# Designing an antibody against a HicB family antitoxin

The target is a bacterial HicB family antitoxin from a type II toxin-antitoxin system: MKSYLYPVVVECMEEGGYYAECPILQGCHVEGDTYAEVVENIEDAIRVIVESYKELGKRLPDIPMLEGNIVVSANIPVPVGG

The starting antibody Fv, with heavy (H:) and light (L:) chains each numbered sequentially, is: VH: QVQLQESGPGLVAPSQSLSITCTVSGFSLTEYDVNWVRQPPGKGLEWLGMIDIGGSAKYNSALKSRLSISKDNSKSQVFLKMNSLHTDDTARYYCARTDNSAFGYWGQGTTLTVSS VL: DIVLTQSPASLSASVGETVTITCRASGNINDRLAWYQQKQGKSPQLLVYSASNLHDGVPSRFSGSGSGTQYSLKINSLQPEDFGSYYCQHKRISLFTFGGGTKLEIK

The two are predicted to dock like this:
């Protein structure tokens, strides 16, 4: 399985919900009601943009390809009753 | 070559509406967000709002009730509409393309004067 | 809402000097800060994005630095074309805010 590690920024919105973006892909930002949803949405947005660029022969950012054992570390915002 | 160009009415009376068009070339509105920024004479820059690649707009909260941003991807045009104009809305109006979460390309701007 | 405070509001310097302009944010902005130059009568031009990345075509005498709430733009060896106004800008979600500006004048 070949994967590319894209940088993502996630922000909590004041009115509730989440915003996410991939800063190295232009126009690549999404919203979601939960953290899990916004992560799924930004993954989908990245995939669509990257596939579109490949179909059109457009230049993509140089990102190292990951193969085999993939390790991802992140801090997850967890709302805990309060 | 990336280019943005604003065109608008130049002079408008108070209480009327502004309509400014940003015509873009060298890139697709389906790939880049576009922003509107204004600058009153002798003053700083004020972000007005943006429209994203999917056609969803966001606005400066202080002006949101008077602003509308839309686009026509096939004509490569972004539109700014502002209602209920005041003399304080006199400014140079710019459109700008978002690159790497900043404004990488700007139009030359168009001046709006609100005066009776 | 994050407020950006630029200092100084104006600055006089001579060609060949090195100057530093600062931008203070009212809260942590996580390096999501850009710098722009605006010469009189012209559109703003991007100098730095993401606090420290030079935009394509910007001379290396410009550099951005900082983190958290404190950011700076440094201009080494000022040239005649560097005089004008400088703005910092913060992005939060899809919303942008500019600082009040710093006017750099020839001494």
């Amino acid at each position: 399985m070949k994967s590319y590690l894209y940088p993502v920024v996630v922000e909590c919105m004041e009115e509730g919900g989440y915003y996410a973006e991939c800063p190295i892909l232009q126009g690549c930002h999404v919203e979601g009601d939960t953290y899990a949803e916004v992560v799924e949405n930004i993954e989908d947005a990245i995939r669509v943009i990257v596939e579109s660029y490949k179909e059109l022969g457009k230049r993509l950012p140089d990102i190292p390809m990951l193969e085999g054992n993939i390790v991802v570390s992140a801090n997850i915002p967890v709302p805990v009753g309060g | 070559q990336v280019q943005l160009q604003e065109s608008g009415p130049g002079l408008v009376a108070p209480s009327q509406s502004l309509s400014i068009t940003c015509t873009v070339s060298g890139f697709s509105l389906t790939e880049y967000d576009v922003n509107w920024v204004r600058q009153p004479p002798g003053k700083g820059l004020e972000w007005l709002g943006m429209i994203d690649i999917g056609g969803s707009a966001k606005y400066n909260s202080a002006l949101k009730s008077r602003l509308s941003i839309s686009k026509d991807n096939s004509k490569s045009q972004v539109f700014l509409k502002m209602n209920s104009l005041h003399t304080d809305d006199t400014a140079r109006y710019y459109c700008a393309r978002t690159d790497n979460s900043a404004f990488g390309y700007w139009g030359q701007g168009t001046t709006l004067t609100v005066s009776s | 809402d994050i407020v950006l405070t630029q200092s100084p509001a104006s600055l006089s310097a001579s060609v060949g000097e090195t100057v530093t302009i600062t931008c203070r944010a009212s809260g942590n902005i996580n390096d999501r800060l850009a710098w722009y130059q605006q010469k009189q009568g012209k559109s703003p031009q991007l100098l730095v994005y993401s606090a420290s990345n030079l935009h394509d075509g910007v001379p290396s005498r410009f550099s951005g630095s900082g983190s958290g709430t404190q950011y700076s733009l440094k201009i080494n060896s000022l040239q005649p074309e560097d005089f004008g106004s400088y703005y910092c800008q913060h992005k939060r979600i899809s919303l942008f805010t500019f600082g009040g500006g710093t006017k750099l004048e020839i001494k």

Every structure here is computed, and every outcome is a predicted change in binding rather than a measurement.

## The loops facing the target's Glu11, Gln26 and His29

What does H:p.Tyr32Leu + L:p.Arg32Tyr do to the starting design? The mutant ranks lower. H:Leu32 rests against the target's Gln26, as the tyrosine did (target residues carry no prefix). L:Arg32, however, had a salt bridge to Glu11, whereas L:Tyr32 hydrogen-bonds to Glu21. L:Arg92 picks up a bridge to Glu11, but L:Ile93 loses its backbone hydrogen bond there and H:Glu31 stops packing against Lys58. The reshuffle around Glu11 may be the cost. The start remains the working design, which only a higher-ranking mutant replaces.

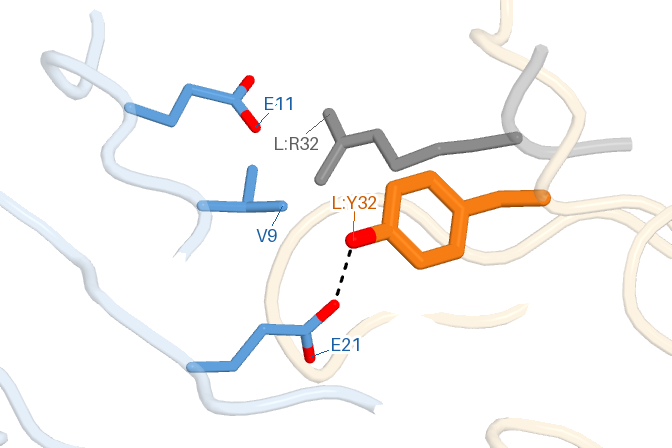
L:p.Arg32Tyr near Val9, Glu11 and Glu21, with the old side chain gray, the new one orange and target residues blue. These views use one predicted model apiece and draw its polar contacts as dashes; the description keeps to bonds found in a majority of the models.

How does H:p.Asp33Glu + L:p.Arg92Tyr fare? It ranks far lower. In the working design, H:Asp33 in CDR-H1 hydrogen-bonds to His29, and L:Arg92 in CDR-L3 skims the stretch from Glu11 to Glu14. The mutant cannot be placed reliably on the target, so its contacts are unknown. A longer acid might overshoot His29, or an acidic patch might miss the arginine's positive charge.

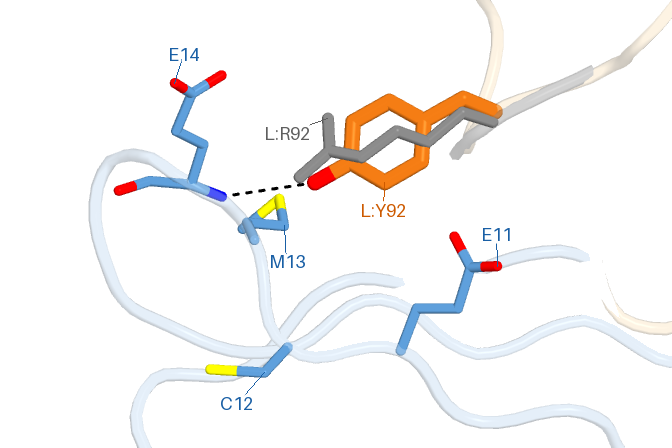
L:p.Arg92Tyr beside target residues Glu11, Cys12, Met13 and Glu14.

What about H:p.Tyr32Arg + H:p.Asp52Val? This pair also ranks far lower. It replaces the ring lying against Gln26 and the CDR-H2 acid lying against His29, shifting the local charge toward positive. With no trustworthy model of the new complex, neither edit can be singled out.

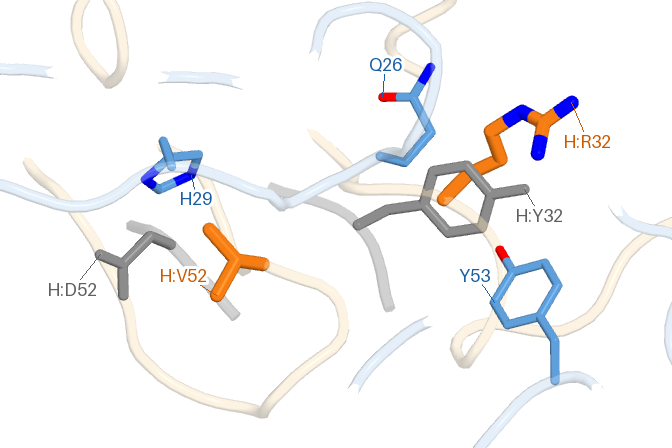
H:p.Tyr32Arg + H:p.Asp52Val with the target's Gln26, His29 and Tyr53.

What happens with H:p.Asp99Arg alone? The design ranks far lower and has no dependable binding pose. H:Asp99 in CDR-H3 only grazes Gln26, so its contacts do not explain a loss this large. The aspartate may help shape its loop, or the site may not accept a long, positive side chain.

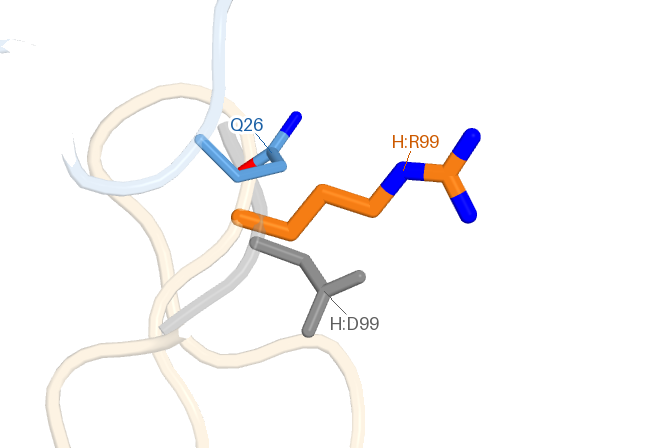
H:p.Asp99Arg next to the target's Gln26.

Where does H:p.Ile53Tyr + H:p.Asp99Leu land? It ranks lower than the working design. H:Tyr53 covers Gly27 as the isoleucine did, and H:Leu99 now presses against Gln26. Next door, H:Asn100 gives up its hydrogen bonds to Gln26 for a backbone bond with Pro23. L:Arg32 gains packing with Val9, while H:Glu31 loses it with Lys58. The added packing seems a poor trade for the polar hold on Gln26.

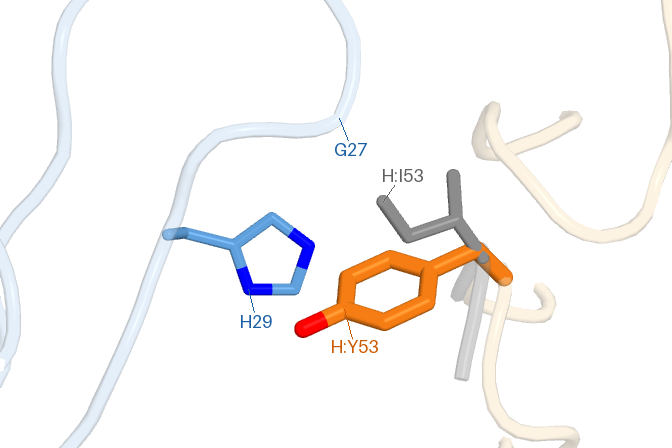
H:p.Ile53Tyr near Gly27 and His29 of the target.

And H:p.Tyr32Leu + H:p.Ser101Lys? The mutant ranks far lower, and its position on the target is uncertain. Beforehand, H:Tyr32 leans on Gln26 and H:Ser101 just reaches Glu21. H:Leu32 allowed a defined complex in the first mutant, so suspicion falls on the lysine, although it is not tested alone. A nearby acid does not guarantee a salt bridge.

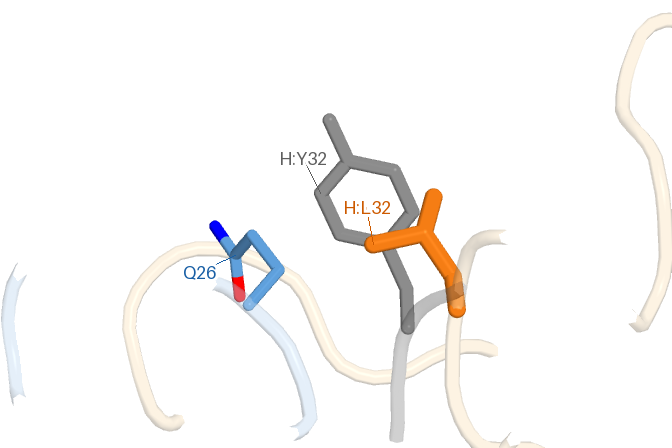
H:p.Tyr32Leu beside the target's Gln26.

## CDR-L3 and the surface around the target's Tyr19

What does L:p.Ile93Thr change? It ranks higher and becomes the working design. Threonine keeps the backbone hydrogen bond to Glu11 and the packing against Glu11 and Tyr19. It lets go of Met13, and H:Glu31 no longer packs against Lys58. No new contact explains the gain. Perhaps a smaller, more polar side chain, still branched like isoleucine, sits more comfortably beside a glutamate.

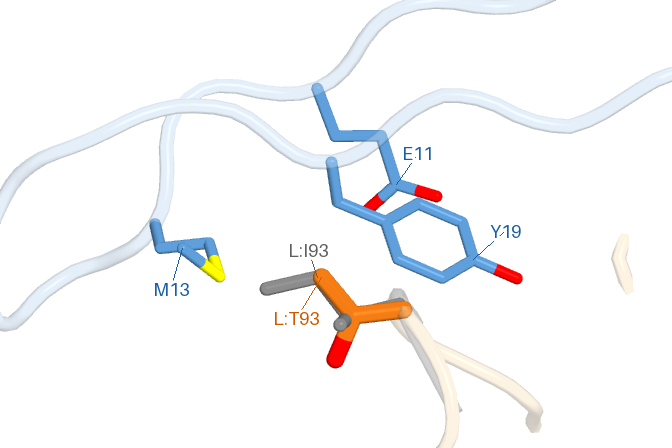
L:p.Ile93Thr among target residues Glu11, Met13 and Tyr19.

How does L:p.Thr93His + L:p.Ser94Thr compare? It ranks about level, so the working design stands. L:His93 keeps the backbone bond and the Tyr19 contact, exchanges Glu11 packing for Met13 and hydrogen-bonds to Glu15. L:Thr94 settles against Tyr19, which the serine only brushed, and L:Arg92 forms a salt bridge with Glu15. A busier interface need not mean stronger predicted binding.

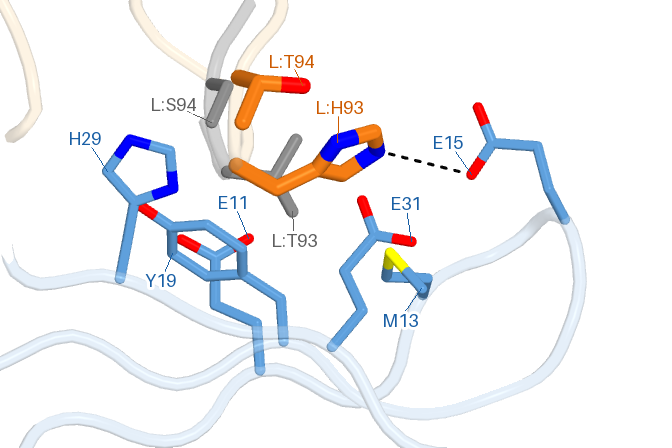
L:p.Thr93His + L:p.Ser94Thr with the target's Glu11, Met13, Glu15 and Tyr19.

What comes of H:p.Asp33Tyr + L:p.Thr93Phe? This mutant ranks far lower, with no convincing complex to inspect. Bulky rings replace two small polar residues, one bonded to His29 and the other nestled against Glu11 and Tyr19. Crowding or lost polar contact at either site could be responsible.

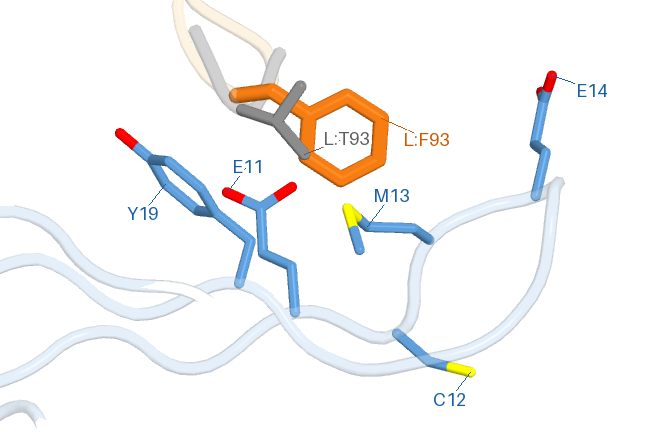
L:p.Thr93Phe beside the target's Tyr19 and its Glu11 to Glu14 stretch.

How about H:p.Ile53Val + L:p.Ser94Asn? It ranks lower. L:Asn94 turns faint contacts with Tyr19 and His29 into hydrogen bonds, and H:Ser101 gains one to Glu21, but the shorter H:Val53 scarcely reaches Gly27. That lost packing may outweigh the new bonds, since polar groups must give up water to form them.

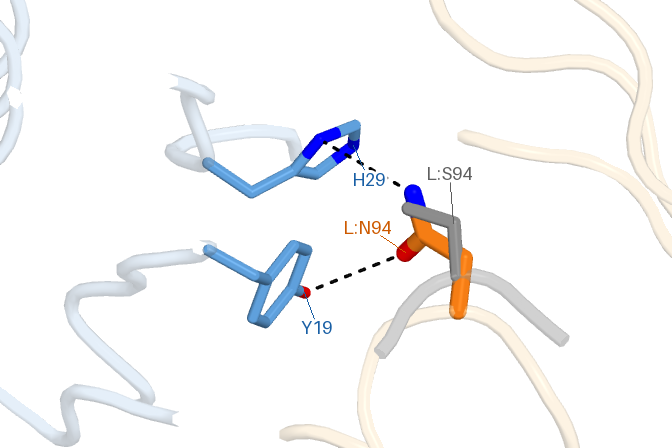
L:p.Ser94Asn near the target's Tyr19 and His29.

Does H:p.Tyr32Phe + L:p.Thr93Ser move the ranking? It stays about the same, and neither edit is kept. H:Phe32 still lies against Gln26, suggesting that the tyrosine hydroxyl is dispensable. L:Ser93 retains the backbone bond and the Tyr19 contact but loses packing with Glu11, while L:Arg92 gains a salt bridge to Glu15. Small effects could be cancelling.

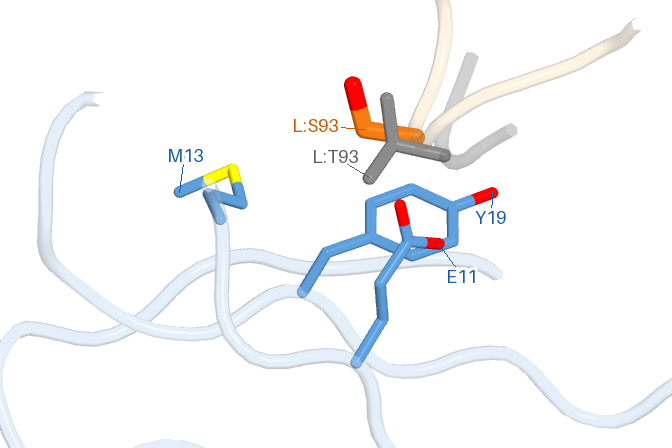
L:p.Thr93Ser with target residues Glu11, Met13 and Tyr19.

## The heavy chain along the target's Pro23 to Glu31

What is the effect of H:p.Thr98Gln + H:p.Asn100Phe? The mutant ranks higher, and both edits join the working design. H:Asn100 was hydrogen-bonded to Gln26. H:Phe100 gives up the side-chain bond, keeps the backbone one and spreads across Ile24, Leu25 and Gln26. H:Glu31 also regains its packing against Lys58. Covering a hydrophobic patch is the likeliest explanation, since H:Gln98 hardly meets Gln26, just like the threonine before it. Still, neither edit is tested alone.

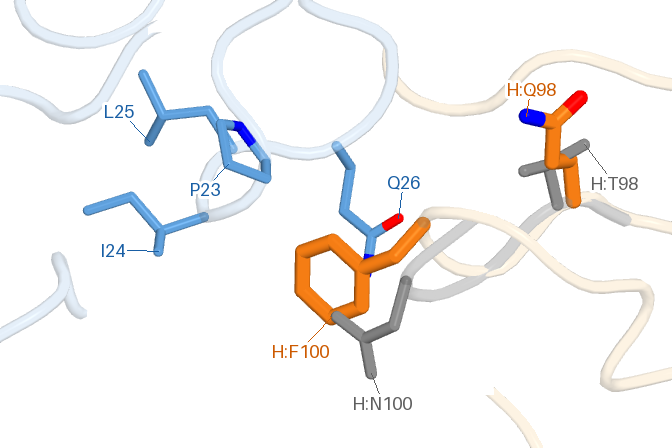
H:p.Thr98Gln + H:p.Asn100Phe at the target's Pro23, Ile24, Leu25 and Gln26.

Where does H:p.Lys58Phe + L:p.Ser94Ala rank? Lower than the working design. H:Lys58 in CDR-H2 forms a salt bridge with the target's Glu31, whereas H:Phe58 can only lie against it. L:Ala94, like the serine, makes little contact. Replacing the acid's charged partner with a nonpolar ring is the more plausible cost.

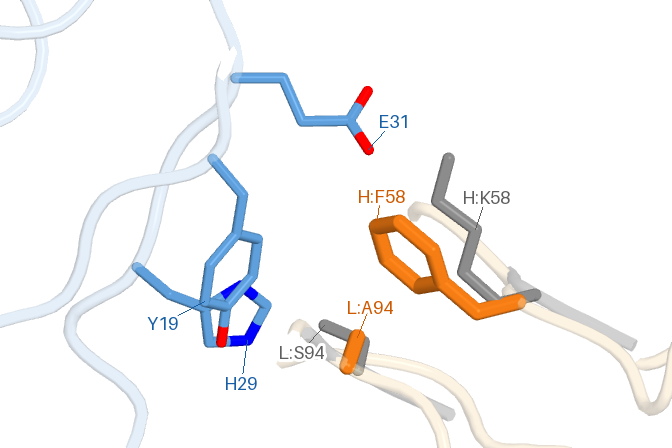
H:p.Lys58Phe + L:p.Ser94Ala with the target's Tyr19, His29 and Glu31.

What follows from H:p.Asp99Arg + H:p.Phe100Tyr? The pair ranks far lower. H:Arg99 now packs against Gln26, while H:Tyr100 shifts to Pro23 and Ile24. The ring leaves Leu25, and a side-chain hydrogen bond to Gln26 replaces the backbone one. Because the arginine was already very costly alone, this says little about tyrosine itself.

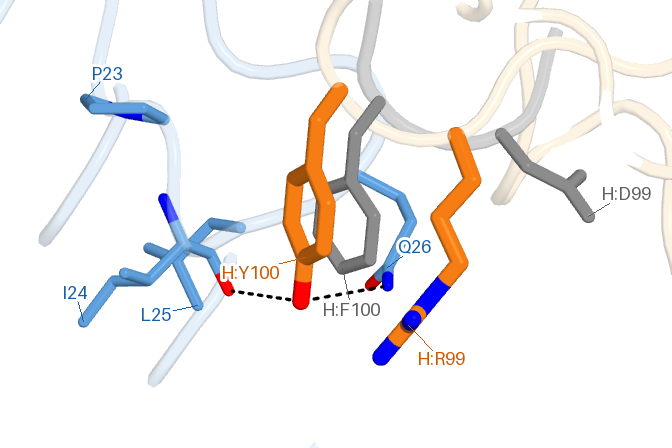
H:p.Asp99Arg + H:p.Phe100Tyr along the target loop from Pro23 to Gln26.

How does H:p.Gln98Asp + L:p.Thr93Ser turn out? It ranks lower. H:Asp98 remains at the fringe of Gln26, but H:Phe100 loses Leu25. L:Ser93 swaps packing against Glu11 for an added hydrogen bond, and L:Asp1 gains a backbone bond to Glu14. Serine was tolerated in an earlier pair, which points to the new aspartate, perhaps acting through the shape of CDR-H3.

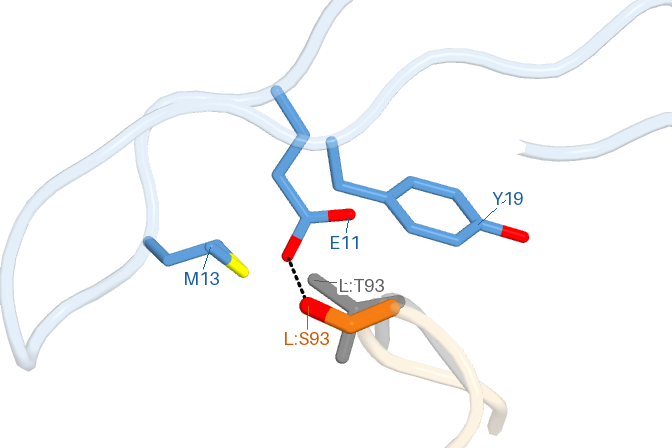
L:p.Thr93Ser facing the target's Glu11, Met13 and Tyr19.

What does H:p.Asp33Ser do by itself? The mutant ranks lower. The aspartate's hydrogen bond to His29 disappears, and serine finds no lasting contact. H:Asp52 bonds to His29 instead, apparently without making up the loss. As a single edit, this is the clearest evidence that H:Asp33 contributes to predicted binding.

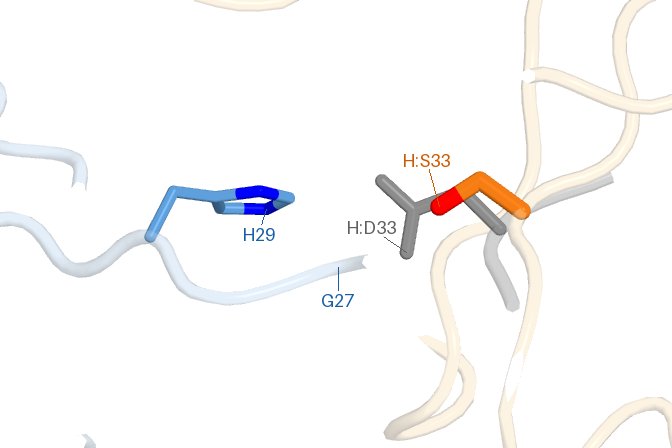
H:p.Asp33Ser near the target's Gly27 and His29.

And what of H:p.Asp33Leu + H:p.Phe100Val? It ranks far lower. H:Leu33 lies against Gly27 and His29, but its side chain cannot hydrogen-bond, and H:Asp52 again takes that role. H:Val100 keeps the backbone bond to Gln26 yet packs only against Pro23, abandoning Ile24 and Leu25. Elsewhere, L:Arg92 gains packing with Glu14 and H:Glu31 loses it with Lys58. Both edits probably contribute to the drop.

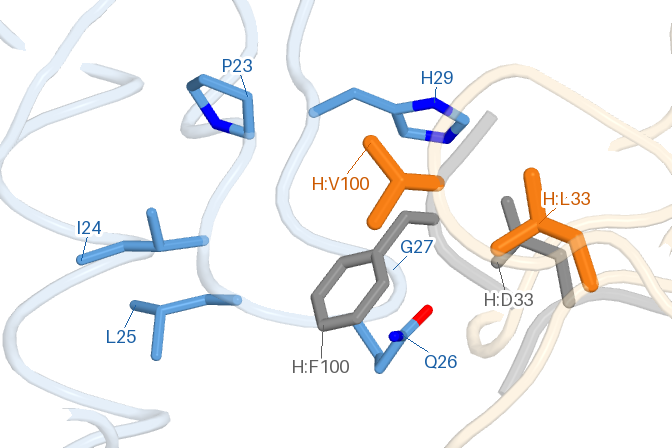
H:p.Asp33Leu + H:p.Phe100Val with the target's Pro23 to Gly27 loop and His29.

## The interface as a whole

The best design carries L:p.Ile93Thr + H:p.Thr98Gln + H:p.Asn100Phe. It ranks far higher than the start, although its interface is modelled with only moderate confidence.

Its sequence is: VH: QVQLQESGPGLVAPSQSLSITCTVSGFSLTEYDVNWVRQPPGKGLEWLGMIDIGGSAKYNSALKSRLSISKDNSKSQVFLKMNSLHTDDTARYYCARQDFSAFGYWGQGTTLTVSS VL: DIVLTQSPASLSASVGETVTITCRASGNINDRLAWYQQKQGKSPQLLVYSASNLHDGVPSRFSGSGSGTQYSLKINSLQPEDFGSYYCQHKRTSLFTFGGGTKLEIK

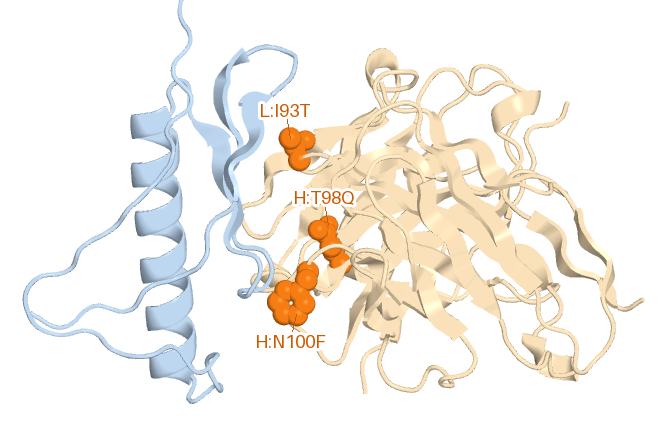
The final complex, with the target pale blue, the binder pale orange and side chains that differ from the start as orange spheres.

At the target's Ile24 to Gln26 loop, the predictions favor a broad hydrophobic ring, H:Phe100, with its backbone bond to Gln26 intact and H:Gln98 alongside. They also favor an aromatic residue such as H:Tyr32 against Gln26, H:Ile53 over Gly27, and short acids at His29, where H:Asp33 supplies the hydrogen bond and H:Asp52 packs.

For the target's glutamates, the favored partners are positive: L:Arg32 for Glu11, H:Lys58 for Glu31 and the untested L:Lys91 for Glu21. H:Glu31, also untested, pairs with the target's Lys58. Beside Glu11 and Tyr19, small polar L:Thr93 is preferred to isoleucine, with serine and histidine tolerated in paired edits.

The predictions argue against replacing H:Asp33 or H:Asp99, especially putting arginine in place of the latter, and, less directly, against trading salt bridges for aromatic rings. They favor preserving these anchors over simply adding contacts.